Nanobody variants against ribosome-binding factor A

The surface covered by the nanobody consisted of a β-strand of the target and the helical stretch beside it, where hydrophobic side chains lay among charged ones. The target was ribosome-binding factor A from Atribacterota. All structures and outcomes described here were computed from a structural model and remain unverified by measurement.

Target sequence: MKSYRSQRLAELIKREIATMVLSDAADPRIKRMTITHVNITPDLKIARIFVTFPGNKNEVEESFQALLKASRFIRSHISQNIRIRYMPEIEFIYDTSLEKAYQVIDLINQIGRKNGS

Starting nanobody: ELQLVESGGGLVQAGGSLTVSCAASGRTFDIDAMGWSRQAPGKERELVAGIPRSGITLYADSVKGRFTISRDNAKNTLYLQMNSLKPEDTAMYYCAASPVIRFSTTKGLTFDYWGQGTQVTVSG

In silico complex, binder last:
């Protein structure tokens, strides 16, 4: 049951960020951002958003810096446009590939278990 | 287990320069992202700079243009060159690492492993 809710929330978050990125108000450096995957923990407390940026190294660096600066705005946009009881923590992850994304999620969870126990 | 050991901190006059470094040892093959954070007395720890193995660089606005992060992947060593130092740069500087570059909307760039820190004090 919780996996259906987390999948639906992930789809809503992905859609809202894509809409925001295409708006006239969006920083041009993040307009080319691609969301490759969204993973939400079963307890709905953390939303992990996997992103890529096209371009050469300098262009990618500029896009990353712009995303870092815009992160509070993005969280605010999501909270205003998705009606949810508790807003999850939003984490952006620089994406490598979908297969690698699953490996990354597993590794992060292993680290959290060790630190939390 | 991954270990991070910082060195190179010290006392420097405002306007001066200092390089801090971090040696990573142990289980390093899973680590893509490294970076520096700092904590001044009475303040929350804040991001200074981050760098994945690809070599792209991320800086906090307060240090951009003055600080340079770099890494030697073969030696698993991370560097922070700090120029034009200001009294407000005074803080404990922590080396940090994680499997990937990631950042949260509330905490900024985040890391899973931390060193003990090296003190940088800027007089003036």
């Amino acid at each position: 049951m919780k996996s259906y809710r987390s999948q639906r929330l992930a789809e809503l978050i992905k859609r809202e960020i894509a809409t925001m990125v295409l708006s006239d108000a969006a920083d041009p450096r993040i307009k080319r951002m691609t969301i490759t995957h969204v993973n939400i923990t079963p307890d709905l407390k953390i939303a992990r958003i996997f992103v890529t940026f096209p371009g050469n190294k300098n262009e990618v660096e500029e896009s990353f810096q712009a995303l870092l600066k815009a992160s509070r705005f993005i969280r605010s946009h999501i909270s205003q446009n998705i009606r949810i009881r508790y807003m999850p923590e939003i984490e952006f992850i620089y994406d490598t590939s979908l297969e690698k994304a699953y490996q990354v999620i597993d590794l992060i969870n292993q680290i959290g278990r060790k630190n939390g126990s | 287990e991954l270990q991070l050991v910082e060195s190179g901190g010290g006392l420097v006059q405002a306007g001066g320069s200092l390089t801090v470094s971090c040696a990573a040892s142990g289980r390093t093959f899973d680590i893509d992202a490294m970076g520096w954070s700092r904590q001044a007395p009475g303040k929350e720890r804040e991001l200074v700079a981050g760098i994945p193995r690809s070599g792209i660089t991320l800086y906090a606005d307060s240090v951009k243009g003055r600080f340079t992060i770099s890494r030697d992947n073969a030696k698993n060593t991370l560097y922070l060159q700090m120029n034009s130092l200001k009294p407000e740069d005074t803080a404990m500087y922590y080396c940090a690492a994680s499997p990937v570059i990631r950042f949260s909307t509330t905490k900024g760039l985040t890391f899973d492993y931390w060193g003990q820190g090296t003190q940088v004090t800027v007089s003036g």

Residues were numbered sequentially along each chain, without an antibody numbering scheme. At the start, the binder's CDR3 loop ran along the strand, making backbone hydrogen bonds with target Ile90, Phe92 and Tyr94, while CDR2 met the helical surface from target Lys57 to Gln65. Each variant was built on the best design so far, the incumbent, and compared with it.

1. Taken alone, the edit of Thr106 to Ser in CDR3 was predicted to leave binding about as tight as the incumbent's. The threonine had rested against target Arg75 and Glu89 and hydrogen-bonded to the glutamate. Serine, a methyl group smaller, lost the packing but kept the bond, and the binder's backbone at positions 105 and 106 also bonded to Glu89. These changes may have offset each other, and the edit was not kept.

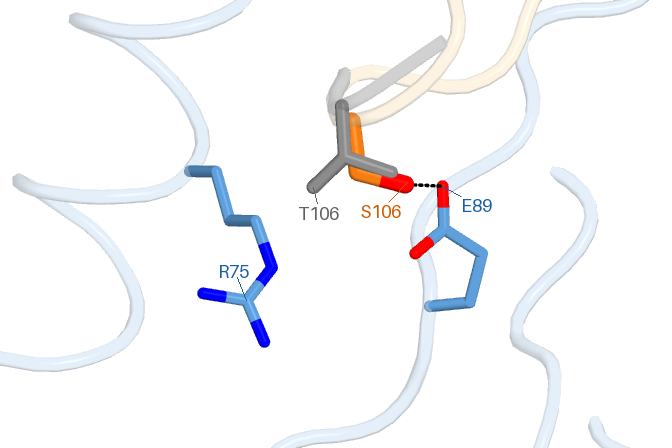
Binder Thr106 to Ser beside target Arg75 and Glu89, with the old side chain in gray, the new one in orange and target residues in blue. These views use one predicted model apiece and draw its polar contacts as dashes; a bond that most other predictions lack is treated as absent in the text.

2. With Thr106 to Asn in place, the binder roughly matched the incumbent in the model. Asparagine only grazed target Glu89, giving up both the hydrogen bond and the contact with target Arg75. Since this cost so little, the side chain at binder position 106 probably carried little of the interface. Threonine stayed.

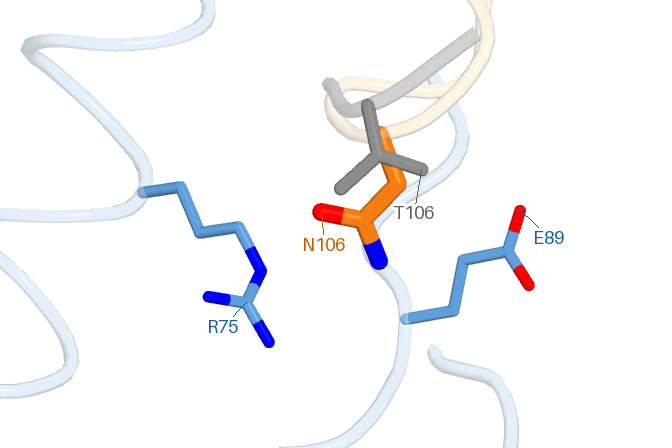
Binder Thr106 to Asn, shown with target Arg75 and Glu89.

3. When Pro99 to His was modeled in CDR3, the stability of the complex was essentially unaffected. Neither residue held a lasting contact with the target in this comparison. Elsewhere, binder Lys64 came near the like charge of target Lys69, and binder Ser104 stopped packing against target Glu89, but neither shift seemed to matter much. The starting design remained the incumbent.

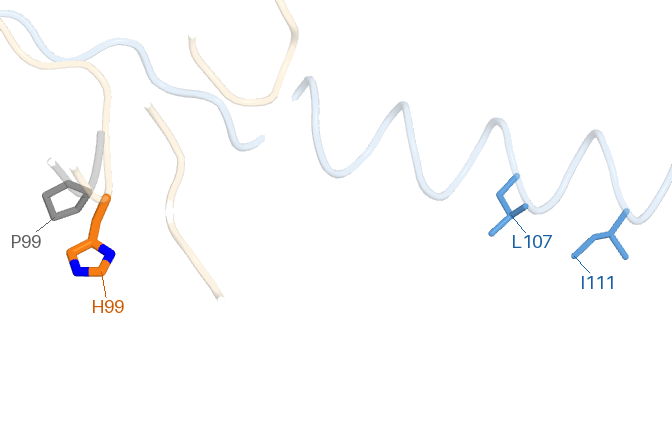
Binder Pro99 to His, shown with target Leu107 and Ile111.

4. Our calculations indicated that Phe103 to Ile in CDR3 favored complex formation. The phenylalanine had lain against target Phe64, Leu67, Leu68, Ser71 and Phe92. Isoleucine kept the first three and the backbone hydrogen bond with Phe92, while binder Ser104 lost its packing against target Glu89. The shorter contact list did not itself explain the gain, though a compact, branched side chain may have fitted this hydrophobic patch with less strain. This variant became the incumbent.

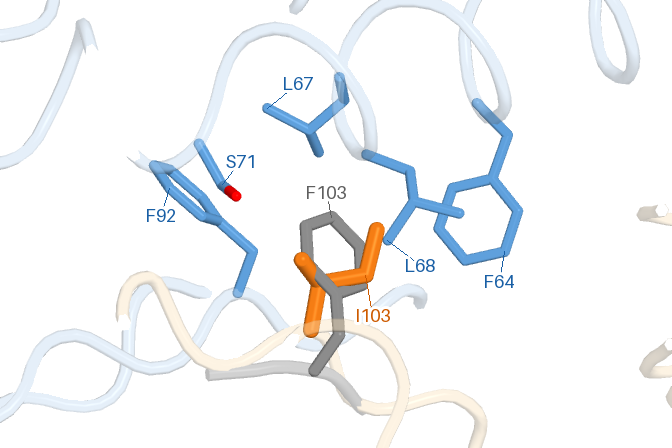
Binder Phe103 to Ile among target Phe64, Leu67, Leu68, Ser71 and Phe92.

5. The predicted affinity conferred by Asp30 to Met in CDR1 about equaled that of the incumbent. Both side chains touched target Leu107, and binder Ile56 picked up a contact with target Lys57. Methionine would ordinarily be a better neighbor for leucine than a carboxylate is, so this contact was perhaps too peripheral for its chemistry to count. Asp30 was retained.

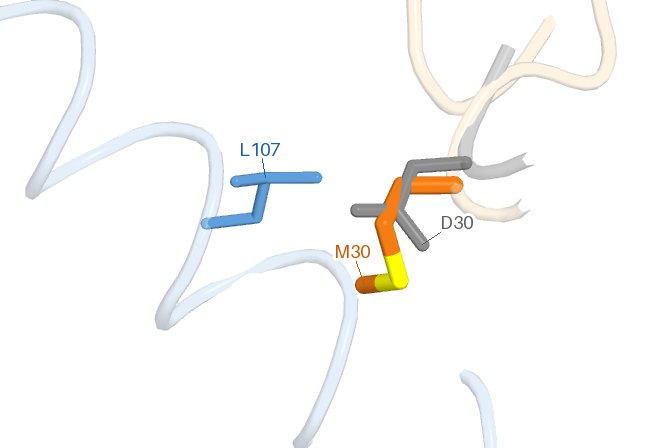
Binder Asp30 to Met, shown with target Leu107.

6. Taken alone, the CDR3 variant Thr105 to Tyr was expected to bind less tightly than the incumbent. Threonine had sat between helix and strand, touching target Ser71, Arg75, Ile90 and Phe92, with its hydroxyl bonded to the Ile90 backbone. Tyrosine kept the main-chain pairing, reached target Arg72 and Glu89, and hydrogen-bonded to Arg75. However, it lost the packing against Ile90 and Phe92 and the side-chain bond to Ile90, and binder Thr106 no longer leaned on Glu89. The new contacts apparently could not replace that close fit, and the edit was dropped.

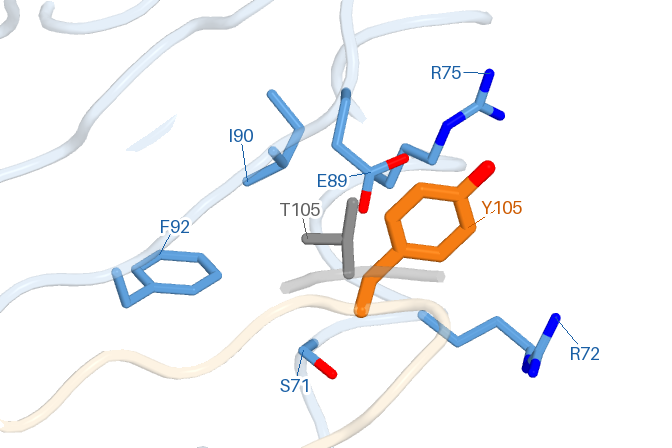
Binder Thr105 to Tyr among target Ser71, Arg72, Arg75, Glu89, Ile90 and Phe92.

7. With Ser104 to Leu in place in CDR3, the binder was predicted to underperform the incumbent by a wide margin. Serine had hydrogen-bonded to target Glu89, which a leucine side chain cannot do. The model could not place this variant reliably, so its contacts were unknown, and a mismatch between leucine and the acidic strand was only a possible cause. Serine stayed.

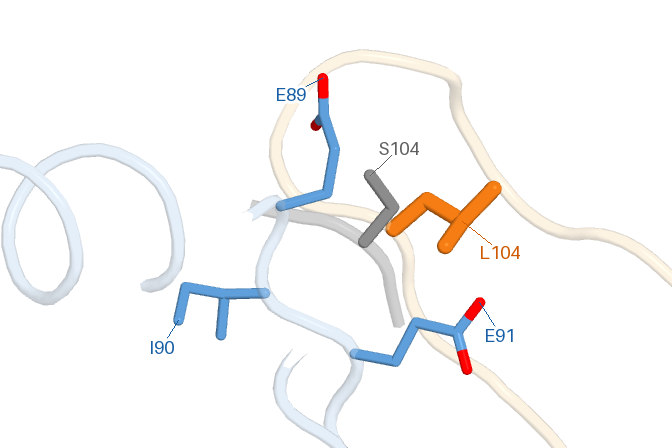
Binder Ser104 to Leu, shown with target Glu89, Ile90 and Glu91.

8. When Asp112 to Ala was modeled in CDR3, the complex was destabilized. The aspartate had lain against target Ile111, whereas alanine found no consistent partner, and binder Asp30 also lost touch with target Leu107. Shortening the side chain may have loosened contact with the target's C-terminal stretch or altered the support of the loop itself. The edit was set aside.

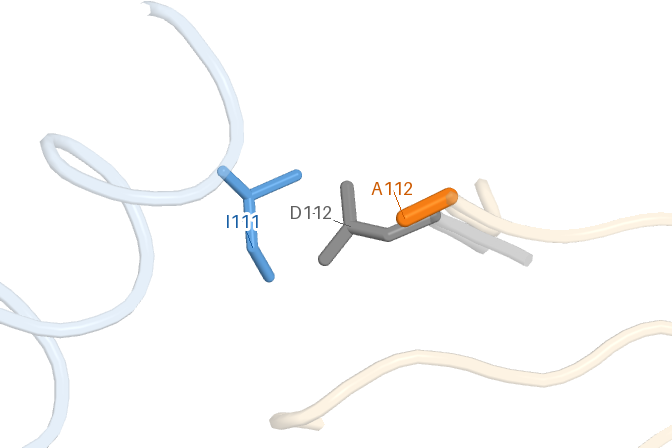
Binder Asp112 to Ala, shown with target Ile111.

9. Our calculations indicated that Ile101 to Asp in CDR3 disfavored complex formation. Aspartate still touched target Phe64 and kept the backbone pairing with target Tyr94, but a charge against a nonpolar ring probably carried a cost in shedding water. Other loops were affected too: binder Gly55 and Thr57 lost their backbone hydrogen bonds to target Lys57 and Glu61, respectively, and binder Asp30 left target Leu107. The incumbent was unchanged.

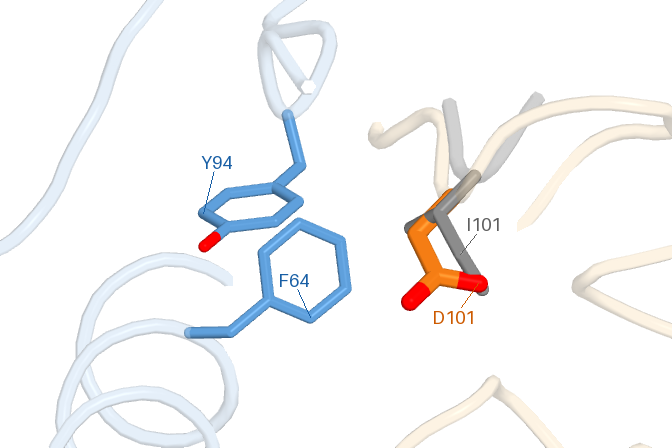
Binder Ile101 to Asp, shown with target Phe64 and Tyr94.

10. The computed affinity conferred by Val100 to Asp in CDR3 exceeded that of the incumbent. Valine had touched target Ile93 and Val104, and aspartate kept only Ile93. Binder Pro52 gained a contact with target Tyr94, while binder Asp30 and Pro99 lost contact with target Leu107, and Pro99 also with target Ile111. The aspartate formed no salt bridge, and the contacts left the improvement largely unexplained. The edit was carried forward alongside Ile103.

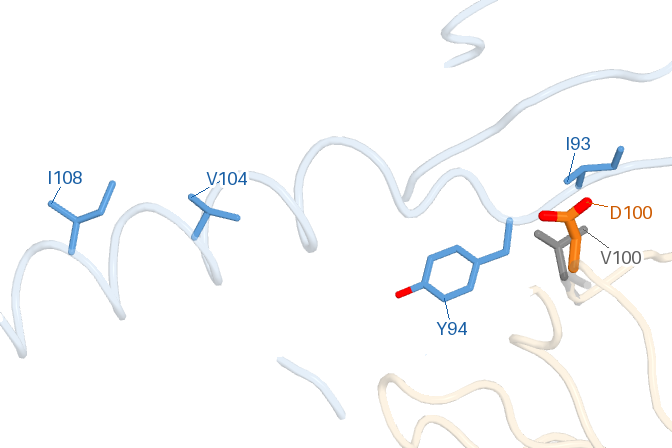
Binder Val100 to Asp, shown with target Ile93, Tyr94, Val104 and Ile108.

11. Taken alone, the Thr105 to Arg variant was predicted to bind far less tightly than the incumbent. No trustworthy arrangement of the complex emerged, so new contacts could not be assigned. Arginine was plausibly too long for the niche that threonine had filled against target Ile90 and Phe92, and it would have brought positive charge near target Arg75. As with tyrosine, the result suggested limited room, and threonine was kept.

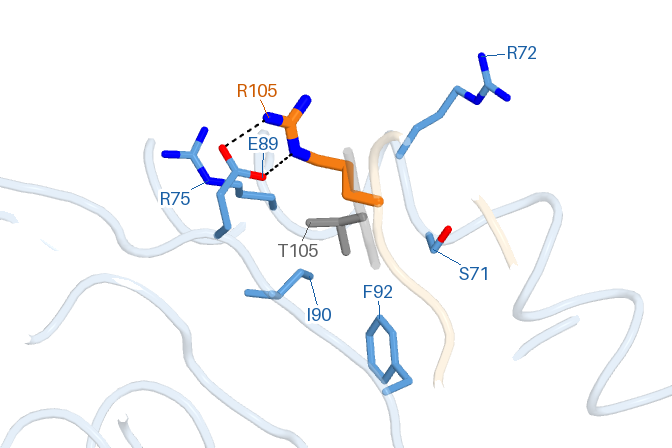
Binder Thr105 to Arg among target Ser71, Arg72, Arg75, Glu89, Ile90 and Phe92.

12. With Ile103 to Phe in place, restoring the starting residue, the binder fell far short of the incumbent in the model. Isoleucine had at this stage rested on target Leu67 and Leu68. The ring added target Phe64, Ser71 and Phe92 and preserved the backbone pairing, but binder Ile56 lost its contact with Phe64. Isoleucine had now been preferred both with and without binder Asp100, suggesting that the ring's extra contacts reflected crowding. Ile103 stayed.

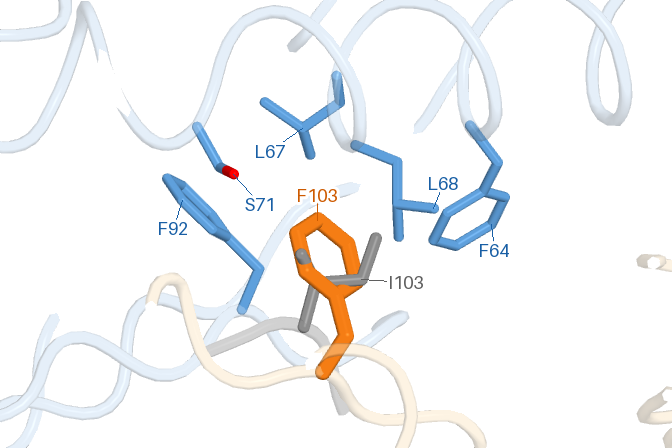
Binder Ile103 to Phe among target Phe64, Leu67, Leu68, Ser71 and Phe92.

13. When Ile101 to Tyr was modeled in the binder, the complex was stabilized. In the incumbent, isoleucine had touched only target Tyr94. Tyrosine kept that contact and the backbone pairing and also reached target Phe64. Binder Ile103 regained Phe64, binder Ile56 traded Phe64 for target Lys57, and binder Pro52 left Tyr94. A broad ring probably suited the two aromatic target residues better than isoleucine or aspartate had. This variant became the incumbent.

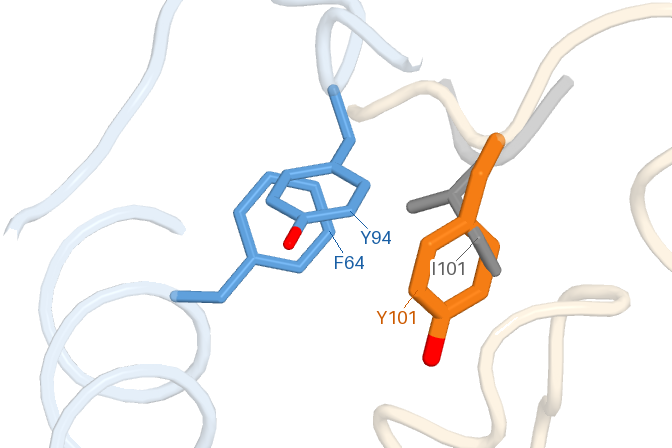
Binder Ile101 to Tyr, shown with target Phe64 and Tyr94.

14. Our calculations indicated that Thr57 to Ala in CDR2 was about neutral toward complex formation. Threonine had hydrogen-bonded to target Glu61 through both backbone and side chain, and alanine preserved only the backbone bond. The hydroxyl therefore seemed dispensable, perhaps because water could satisfy the glutamate equally well. The edit was not adopted.

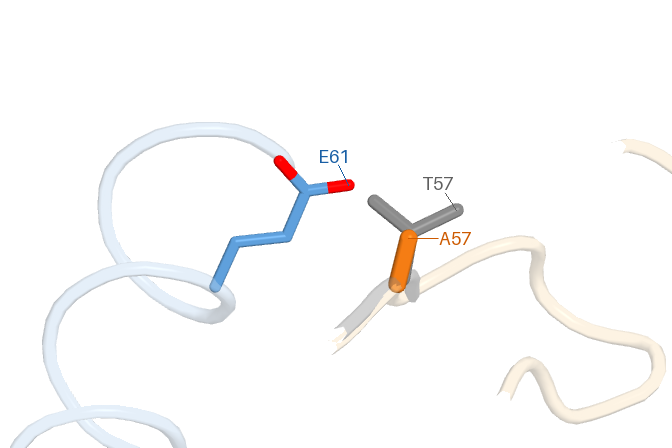
Binder Thr57 to Ala, shown with target Glu61.

15. The modeled affinity conferred by Tyr59 to Phe in CDR2 was on a par with the incumbent's. Both residues hydrogen-bonded to target Gln65 through the backbone. That bond did not involve the ring hydroxyl, which likely explained why its removal made little difference. Tyr59 was retained.

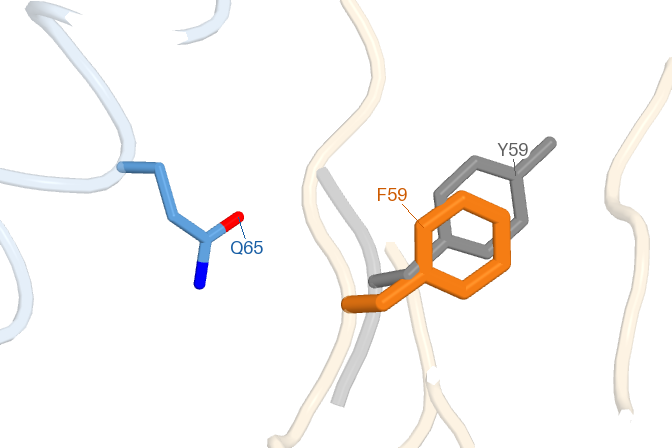
Binder Tyr59 to Phe, shown with target Gln65.

16. Taken alone, the Ser104 to Lys variant was expected to bind about as tightly as the incumbent. Lysine gave up serine's hydrogen bond to target Glu89, but lay along target Glu89 and Glu91 and formed a salt bridge with the latter. One polar interaction may simply have substituted for another on this acidic part of the strand. The incumbent stood.

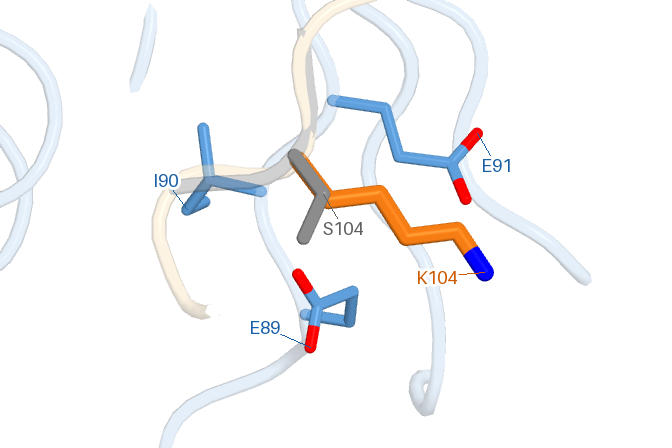
Binder Ser104 to Lys, shown with target Glu89, Ile90 and Glu91.

17. With Ser104 to Arg in place, the binder was predicted to underperform the incumbent severely. Like lysine, arginine touched target Glu91 and formed a salt bridge with it, but it kept no contact with target Glu89, and binder Ile56 came away from target Lys57. Losing Glu89 or accommodating the broad guanidinium group may have contributed, although the contacts did not account for so large a drop. The edit was discarded.

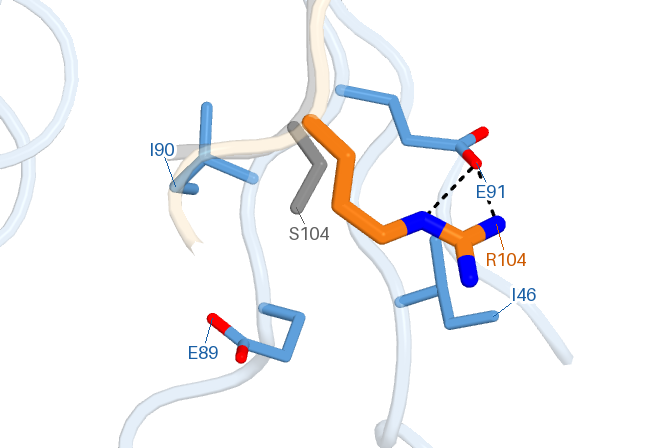
Binder Ser104 to Arg, shown with target Ile46, Glu89, Ile90 and Glu91.

The best design overall was variant 13, which combined Phe103 to Ile, Val100 to Asp and Ile101 to Tyr, all in CDR3. It was predicted to bind far better than the starting nanobody, and its interface was modeled with confidence.

Final sequence: ELQLVESGGGLVQAGGSLTVSCAASGRTFDIDAMGWSRQAPGKERELVAGIPRSGITLYADSVKGRFTISRDNAKNTLYLQMNSLKPEDTAMYYCAASPDYRISTTKGLTFDYWGQGTQVTVSG

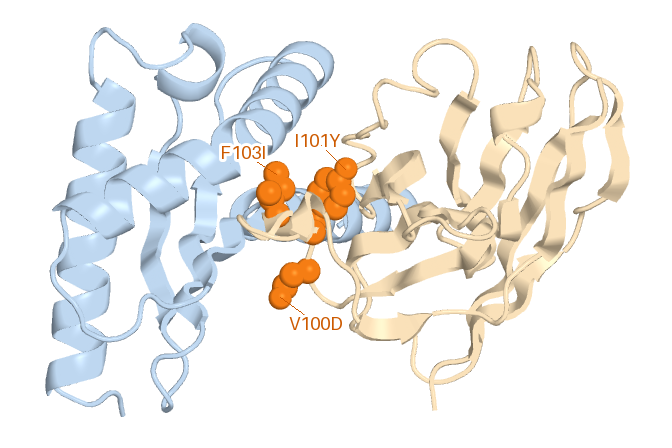
The whole final complex, with the target in pale blue, the binder in pale orange and the side chains that differ from the start as orange spheres.

Against this target, the predictions favored a CDR3 whose positions 101, 103 and 105 paired through the backbone with target Tyr94, Phe92 and Ile90, with side chains fitted to the adjoining surface. They preferred an aromatic tyrosine at 101 against target Phe64 and Tyr94, a compact isoleucine at 103 against target Phe64, Leu67 and Leu68, and a small threonine at 105 that could also bond to the strand. At binder position 104, serine or lysine suited the neighboring glutamates. Aspartate was preferred to valine at 100 and to alanine at 112, for less clear reasons. CDR2 added packing and hydrogen bonds along the helical surface, while binder positions 30, 57, 59, 99 and 106 tolerated the edits tried.

The residues to avoid in the binder, according to the predictions, were aspartate at 101, phenylalanine at 103, leucine or arginine at 104, and bulky tyrosine or arginine at 105. Along this strand they favored side chains of suitable size and polarity, and extra contacts or a new salt bridge did not by themselves improve a design.